Reshaping a nanobody against a bacterial DUF4258 protein

A phenylalanine on one helix of the target, a bacterial DUF4258 domain-containing protein, lay at the center of the site, touched by more residues of the starting nanobody than any other. Structures and changes in binding were all computed, and none was measured at the bench.

The target sequence was: MNCATIRFSRHAFERMFERGLSPALIEQSIATAEPIKAYPDDRPYPSVLLLAFHRQTPVHLVVARDPVTENCVVVTVYIPDAKRWHEDFKTRRDQ

The starting nanobody sequence was: QVQLQESGGGLVQAGGSLRLSCAGSGRTVILDLMAWFRQAPGKEREFVSSIDRSGRYIVYRDSVKGRFTIARDNAANAVYLQMNSLKPEDTAVYYCAAVQASIQKTYWGQGTQVTVSS

Co-folded model of the target and the binder:
């Protein structure tokens, strides 16, 4: 995903403290992260669930992107739970 | 292992200022993200401000924006919070937090009391 700018929501920072993640690692991974689900109805802009790997640890990023400016906001981050996601971390087990 | 120690809390009149400090004991450890949280009696702990190691990502809670300034000293593994124009609503225990992303570890201090009287 290409972002002209990257900002983090307050919620994303709270999740970083809960999970021991940093903005620098998230920023570095956004460009190469794999989109795995779209949320076209999200406001103020459509968002995408991205899969990245930080030192072989899967990380999910929800990123809202303004399609005109390409400004991005990381809305939330988390480490996908293997009980809720298949081994590829792209497919929900309950789906 | 990192231990975080807060200082600089106290009693101050509304409109006054305080500067909080927090230092990590492990100066060889890289702390990628440092922050201040606060908790008033009977309320949930809430985010106040954070700063990353580069200083590029600085975030404030809306209610403190323009009154509080966060800064850090990477060589000392320290973070500071300059609190100006204090209000009684700012009364809380202030906690320092830090993330060591290399091991996905978050550290918390024991807190320092800030009391703002009217």
């Amino acid at each position: 995903m290409n972002c002209a700018t990257i900002r983090f929501s307050r919620h994303a920072f709270e999740r970083m403290f809960e999970r021991g993640l940093s903005p620098a690692l998230i920023e570095q991974s956004i460009a190469t992260a794999e989109p795995i689900k779209a949320y076209p109805d999200d406001r103020p802009y459509p968002s995408v669930l991205l899969l990245a790997f930080h030192r072989q640890t899967p990380v999910h990023l929800v990123v809202a992107r303004d399609p005109v400016t390409e400004n991005c906001v990381v809305v939330t981050v988390y480490i996908p739970d293997a009980k809720r996601w298949h081994e590829d971390f792209k497919t929900r087990r309950d789906q | 292992q990192v231990q975080l120690q807060e200082s600089g809390g106290g009693l101050v009149q509304a409109g006054g200022s305080l500067r909080l400090s927090c230092a990590g004991s492990g100066r060889t450890v890289i702390l990628d993200l440092m922050a201040w949280f606060r908790q008033a009696p009977g309320k949930e702990r809430e985010f106040v401000s954070s700063i990353d190691r580069s200083g590029r990502y600085i975030v404030y809670r809306d209610s403190v924006k323009g009154r509080f300034t966060i800064a850090r000293d990477n060589a000392a593994n320290a973070v500071y919070l300059q609190m100006n124009s204090l209000k009684p609503e700012d009364t809380a225990v202030y906690y320092c937090a830090a993330v060591q992303a290399s091991i996905q570890k978050t550290y918390w201090g024991q807190g320092t009391q800030v009391t703002v009287s009217s």

Residues were numbered sequentially along each chain, without an antibody numbering scheme. The central phenylalanine was the target's F17, with F13 one helical turn away. A loop from G20 to S22 led into a second target helix bearing P23 and E27, while H54, R55 and T57 formed another part of the site. Each variant was made from the working design, the best so far, and compared with it.

The edit A101Y enlarged a CDR3 alanine that only grazed the target's G20, S22 and L25. The resulting complex was predicted to be far looser than that of the working design. No reliable pose emerged, so no new contacts could be assigned. There may have been too little room for a ring so close to the target loop.

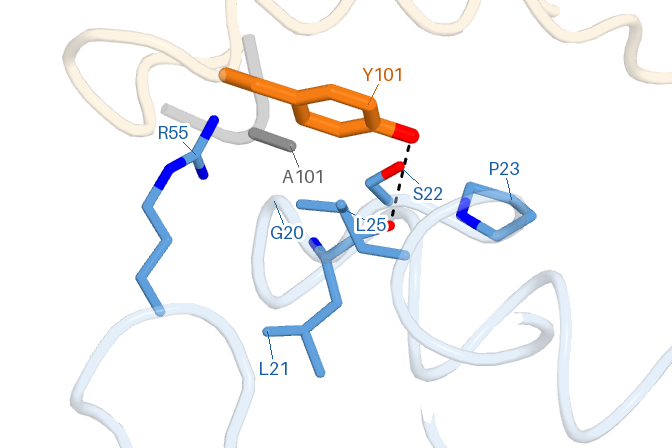
A101Y is shown near target G20, S22 and L25, with the old side chain gray, the new one orange and target residues blue. Dashes in these pictures mark polar contacts in a single prediction; the text goes by what most predictions agree on, which may be fewer bonds.

The next variant combined M34Y in CDR1 with Q104Y in CDR3. The methionine had brushed target F17, and the glutamine had hydrogen-bonded to target T57. This variant was predicted to be the stronger binder and became the working design. Binder Y34 remained peripheral, but Y104 packed against the target's L21, H54 and T57 and hydrogen-bonded to both the backbone and side chain of H54. Tyrosine offers a broad ring and a polar tip, which plausibly suited this mixed surface, although the two edits were not tested separately.

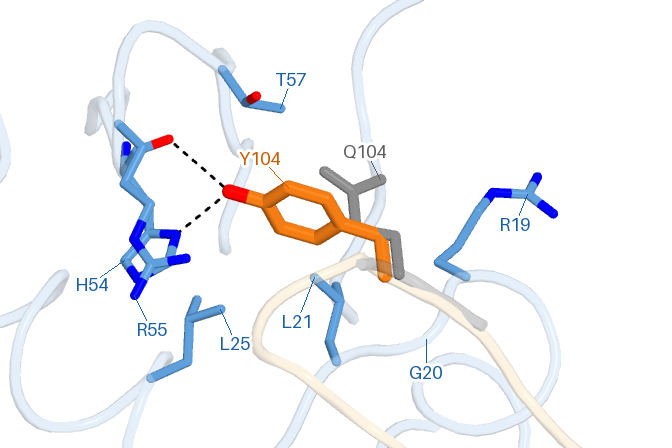
Q104Y is shown with target L21, H54 and T57.

Y57M in CDR2 was paired with Q100T in CDR3. The tyrosine had rested on target F8, F13, P23 and E27 and hydrogen-bonded to E27, whereas the glutamine scarcely reached G20. Swapping in both left a much weaker binder in the model. Binder M57 kept only the F8 contact, and T100 grazed target S22. The binder's R56 also lost its salt bridge to E27, and packing on target M16 and P23 diminished, despite new contacts with target S22 and A24. Losing both polar links to E27 was a likely cause, though Q100T may have contributed.

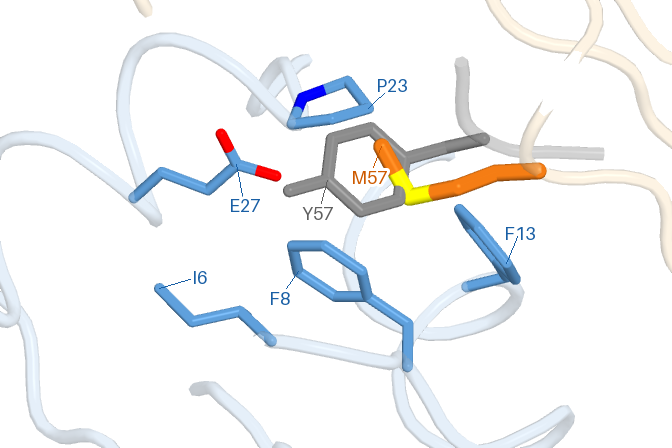
Y57M is shown with target F8, F13, P23 and E27.

A35S added a hydroxyl to a CDR1 alanine that packed against target F17. The complex was predicted to be looser than with the working design. The serine still touched F17, so the contacts alone did not explain the loss. Burying a polar group against a nonpolar ring may have cost hydration without supplying a hydrogen bond in return.

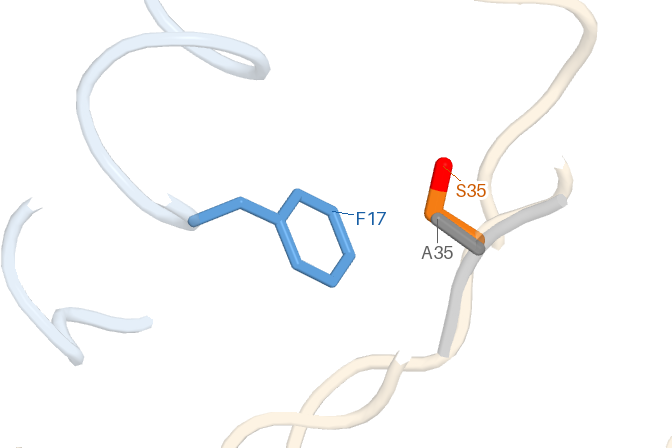
A35S is shown beside target F17.

Another variant carried R56W in CDR2 and Y104K in CDR3. The arginine had formed the salt bridge with target E27, and the tyrosine had lain across target L21, H54 and T57. This variant was computed to be by far the weaker binder. Binder W56 found no stable partner, and K104 made only a hydrogen bond to T57. A charge pair and a packed ring had disappeared together, and either loss could have mattered.

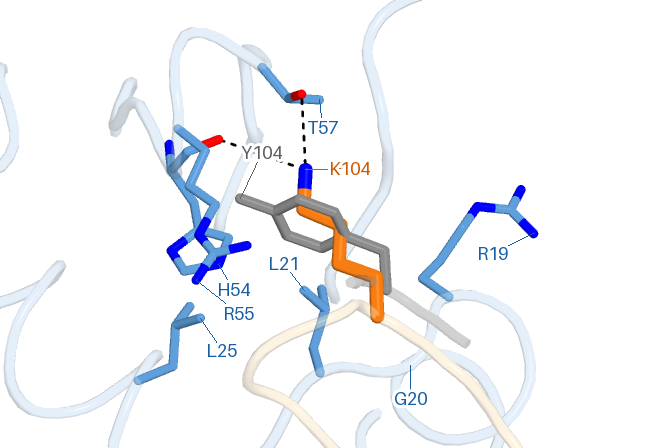
Y104K is shown with target L21, H54 and T57.

A98G and S102R both altered CDR3, where the alanine lightly touched target F17 and the serine made a backbone hydrogen bond with target R55. With these swapped in, the binder was expected to be weaker. Binder G98 still grazed F17, while R102 lost the hydrogen bond and brought its positive charge close to that of R55. Repulsion was a reasonable explanation, but the glycine might also have made the loop more flexible.

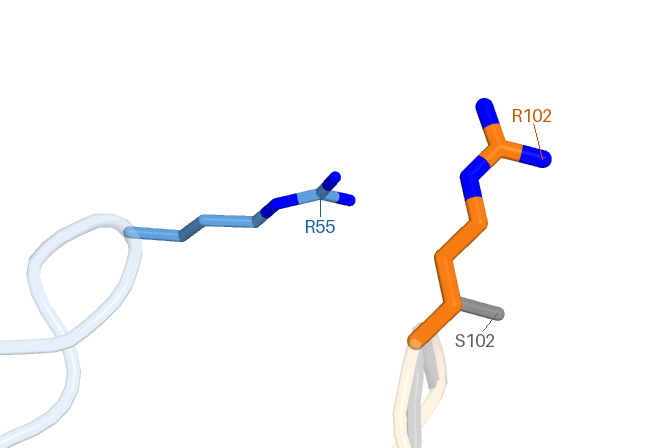
S102R is shown beside target R55.

A97I was combined with Y104F, again within CDR3. The alanine had packed on target F17, and the tyrosine had supplied both hydrogen bonds to target H54. The modelled complex was far looser than with the working design. Binder I97 still met F17, and F104 still covered target L21, H54 and T57, but without the hydroxyl both hydrogen bonds were gone. That loss, crowding by the branched isoleucine, or both could have been responsible.

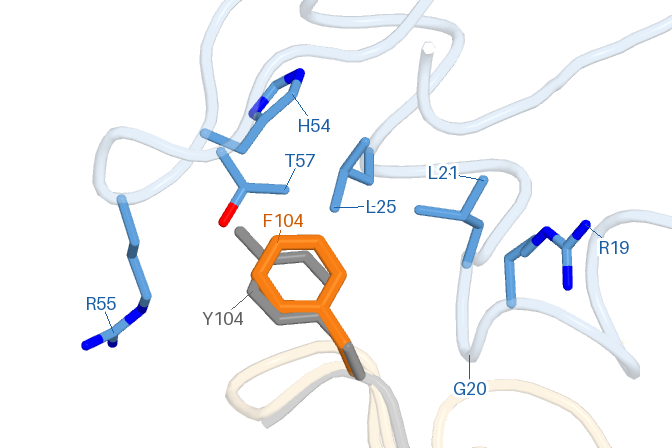
Y104F is shown with target L21, H54 and T57.

Y104R replaced the same tyrosine, with its packing and hydrogen bonds at target H54, as a single edit. The variant was predicted to be the weaker binder. The arginine lay along target G20, L21 and T57 and hydrogen-bonded to T57, but no longer engaged H54. Because nothing else was edited, this suggested that a long polar side chain could not make up for the tyrosine's hold on H54.

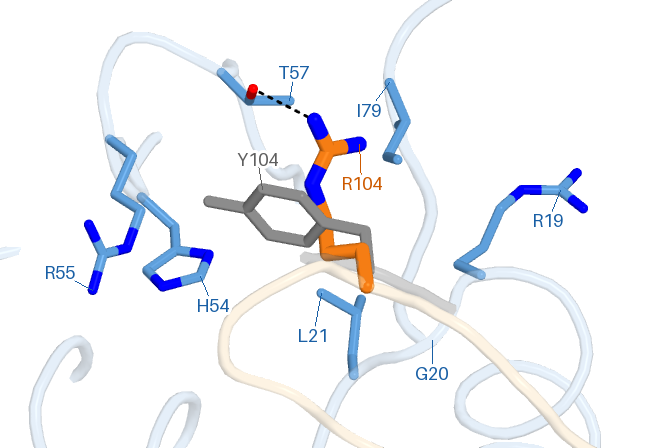
Y104R is shown with target G20, L21, H54 and T57.

V59F placed an aromatic ring at a CDR2 position where valine packed on target F13. The swap gave a stronger binder in the prediction, and this variant became the working design. Binder F59 kept the F13 contact and extended to target R10, while the framework residue F47 gained contact with target F17. The larger side chain probably covered surface that valine could not reach, and an aromatic face is a good partner for both phenylalanine and arginine.

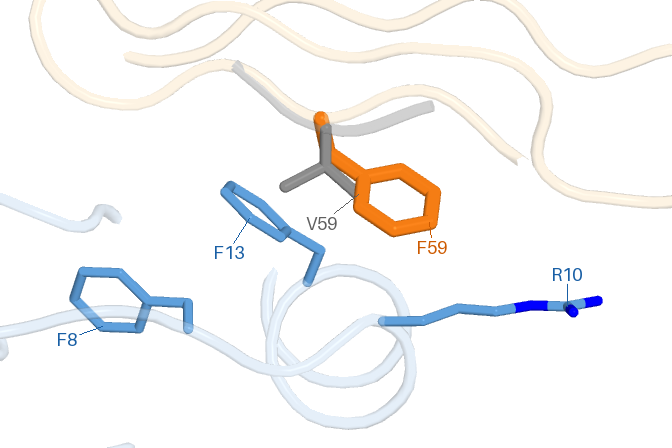
V59F is shown with target F8, R10 and F13.

T106F changed a CDR3 threonine that both packed against target F17 and hydrogen-bonded to its backbone. The complex was expected to be much looser than with the working design. The model could not place this variant with confidence. Phenylalanine has no hydroxyl to offer the backbone, and its bulk may also have obstructed the approach to F17.

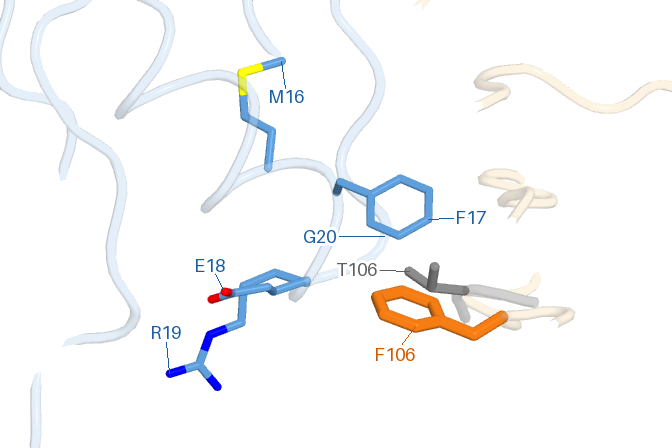
T106F is shown with target M16, F17 and E18.

Y34H and A35D altered adjacent CDR1 residues, the first at the fringe of target F17 and the second packed against it. This variant was predicted to bind far more weakly. It yielded no dependable pose. Burying a charged aspartate against an aromatic ring would be costly, in keeping with the serine result, but the histidine's share could not be separated.

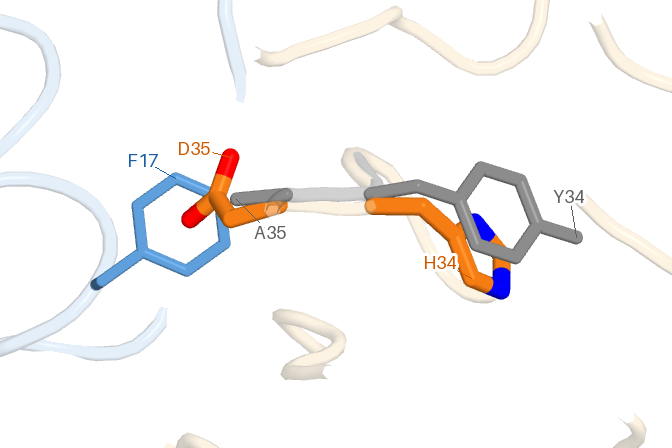
A35D and Y34H are shown near target F17, with the variant laid onto the earlier design's pose.

L33V shortened a CDR1 leucine that spanned the target's F13, M16, F17 and P23. With valine swapped in, the binder was computed to be much weaker. Of those four partners only F17 remained, joined by target S22. Binder D52 and V99 also lost their packing on target P23 and L21, respectively, although binder F59 picked up target F8. Valine was apparently too short to fill this hydrophobic hollow, and the surrounding contacts shifted.

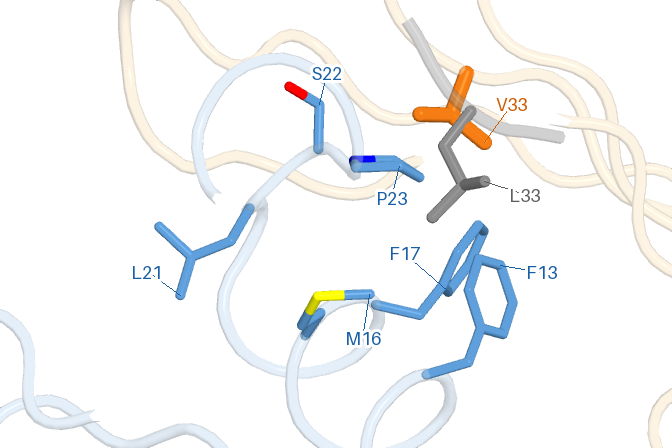
L33V is shown with target F13, M16, F17, S22 and P23.

A35W put the largest side chain in place of the small alanine against target F17. The predicted complex was far looser than with the working design. The tryptophan reached target F13 as well as F17, and binder W108 gained contact with F17. However, binder L33 came away from target M16 and F17, and binder F47 from F13. The added bulk seemed to disrupt its neighbors' packing, suggesting that position 35 needed to be small as well as nonpolar.

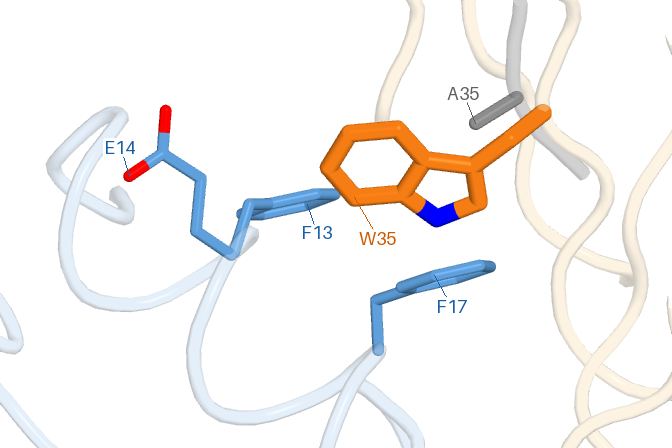
A35W is shown with target F13, E14 and F17.

L33Y introduced an aromatic ring where leucine nestled among target F13, M16, F17 and P23. The variant was modelled as much the weaker binder. No trustworthy pose was obtained. Taken with the valine result, this suggested a hollow closely matched to leucine, for which tyrosine was probably too large or too polar.

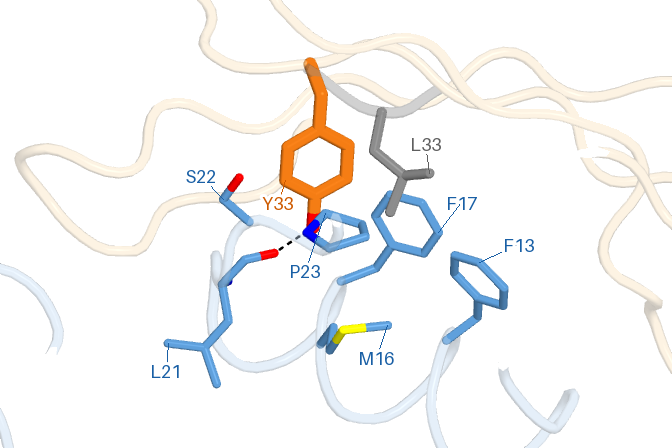
L33Y is shown with target F13, M16, F17 and P23.

Y104L substituted a purely aliphatic side chain for the tyrosine that lay on target L21, H54 and T57. The swap left a weaker binder in the prediction. Leucine touched only T57, and the binder's L33 and S50 lost contact with target F13. Like every other replacement for this tyrosine, it made no hydrogen bond to H54, so hydrophobicity alone appeared insufficient.

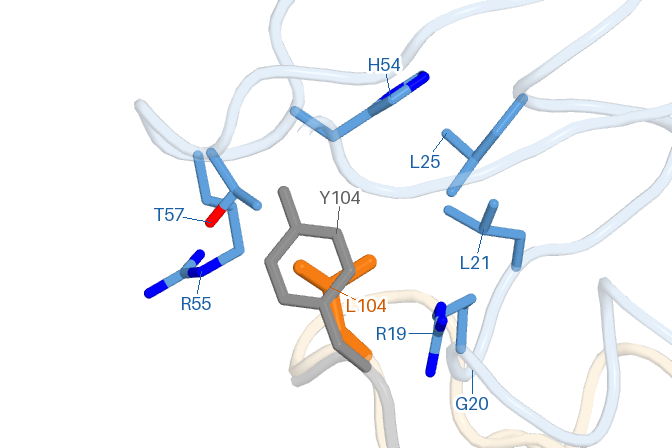
Y104L is shown with target L21, H54 and T57.

R56P replaced the CDR2 arginine that paired with target E27. The complex was predicted to be looser than with the working design. Proline, like tryptophan before it, made no lasting contact with the target, and binder S50 lost its packing on target F13. The missing salt bridge was the simplest explanation, though proline may also have constrained the loop backbone.

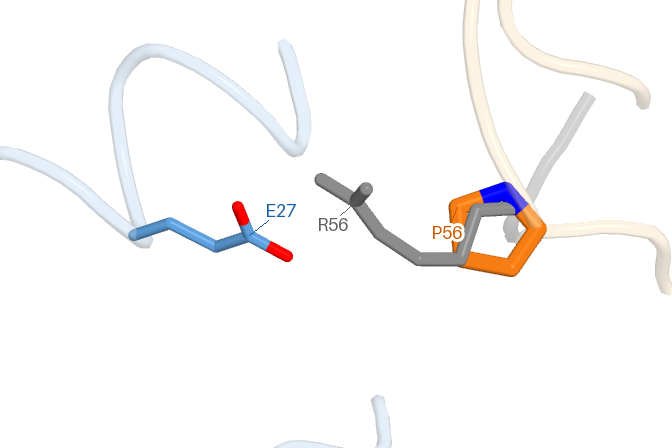
R56P is shown beside target E27.

The best design overall carried M34Y, V59F and Q104Y. Its interface was modelled with confidence, and it was predicted to bind far more strongly than the starting nanobody.

Its sequence was: QVQLQESGGGLVQAGGSLRLSCAGSGRTVILDLYAWFRQAPGKEREFVSSIDRSGRYIFYRDSVKGRFTIARDNAANAVYLQMNSLKPEDTAVYYCAAVQASIYKTYWGQGTQVTVSS

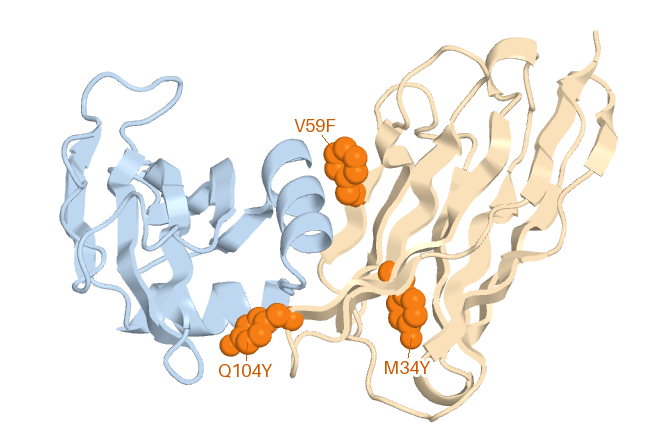
The final complex is shown with the target pale blue, the binder pale orange and the side chains that differ from the start as orange spheres.

The predictions favored a binder that fitted closely around the target's F17 and F13. That meant leucine at binder position 33, a small nonpolar residue at 35, and threonine at 106 to hydrogen-bond with the F17 backbone. Farther out they favored aromatic side chains, with phenylalanine at 59 against target F13 and R10, and tyrosine at 104 to pack on and hydrogen-bond with target H54. Target E27 was best served by binder R56 and Y57, although the tyrosine was only changed alongside another edit.

The predictions disfavored bulky rings at binder positions 33, 35, 101 and 106, a shorter side chain at 33, a polar group at 35, and loss of the links to target H54 or E27. Less certainly, they argued against a positive charge at 102, beside target R55.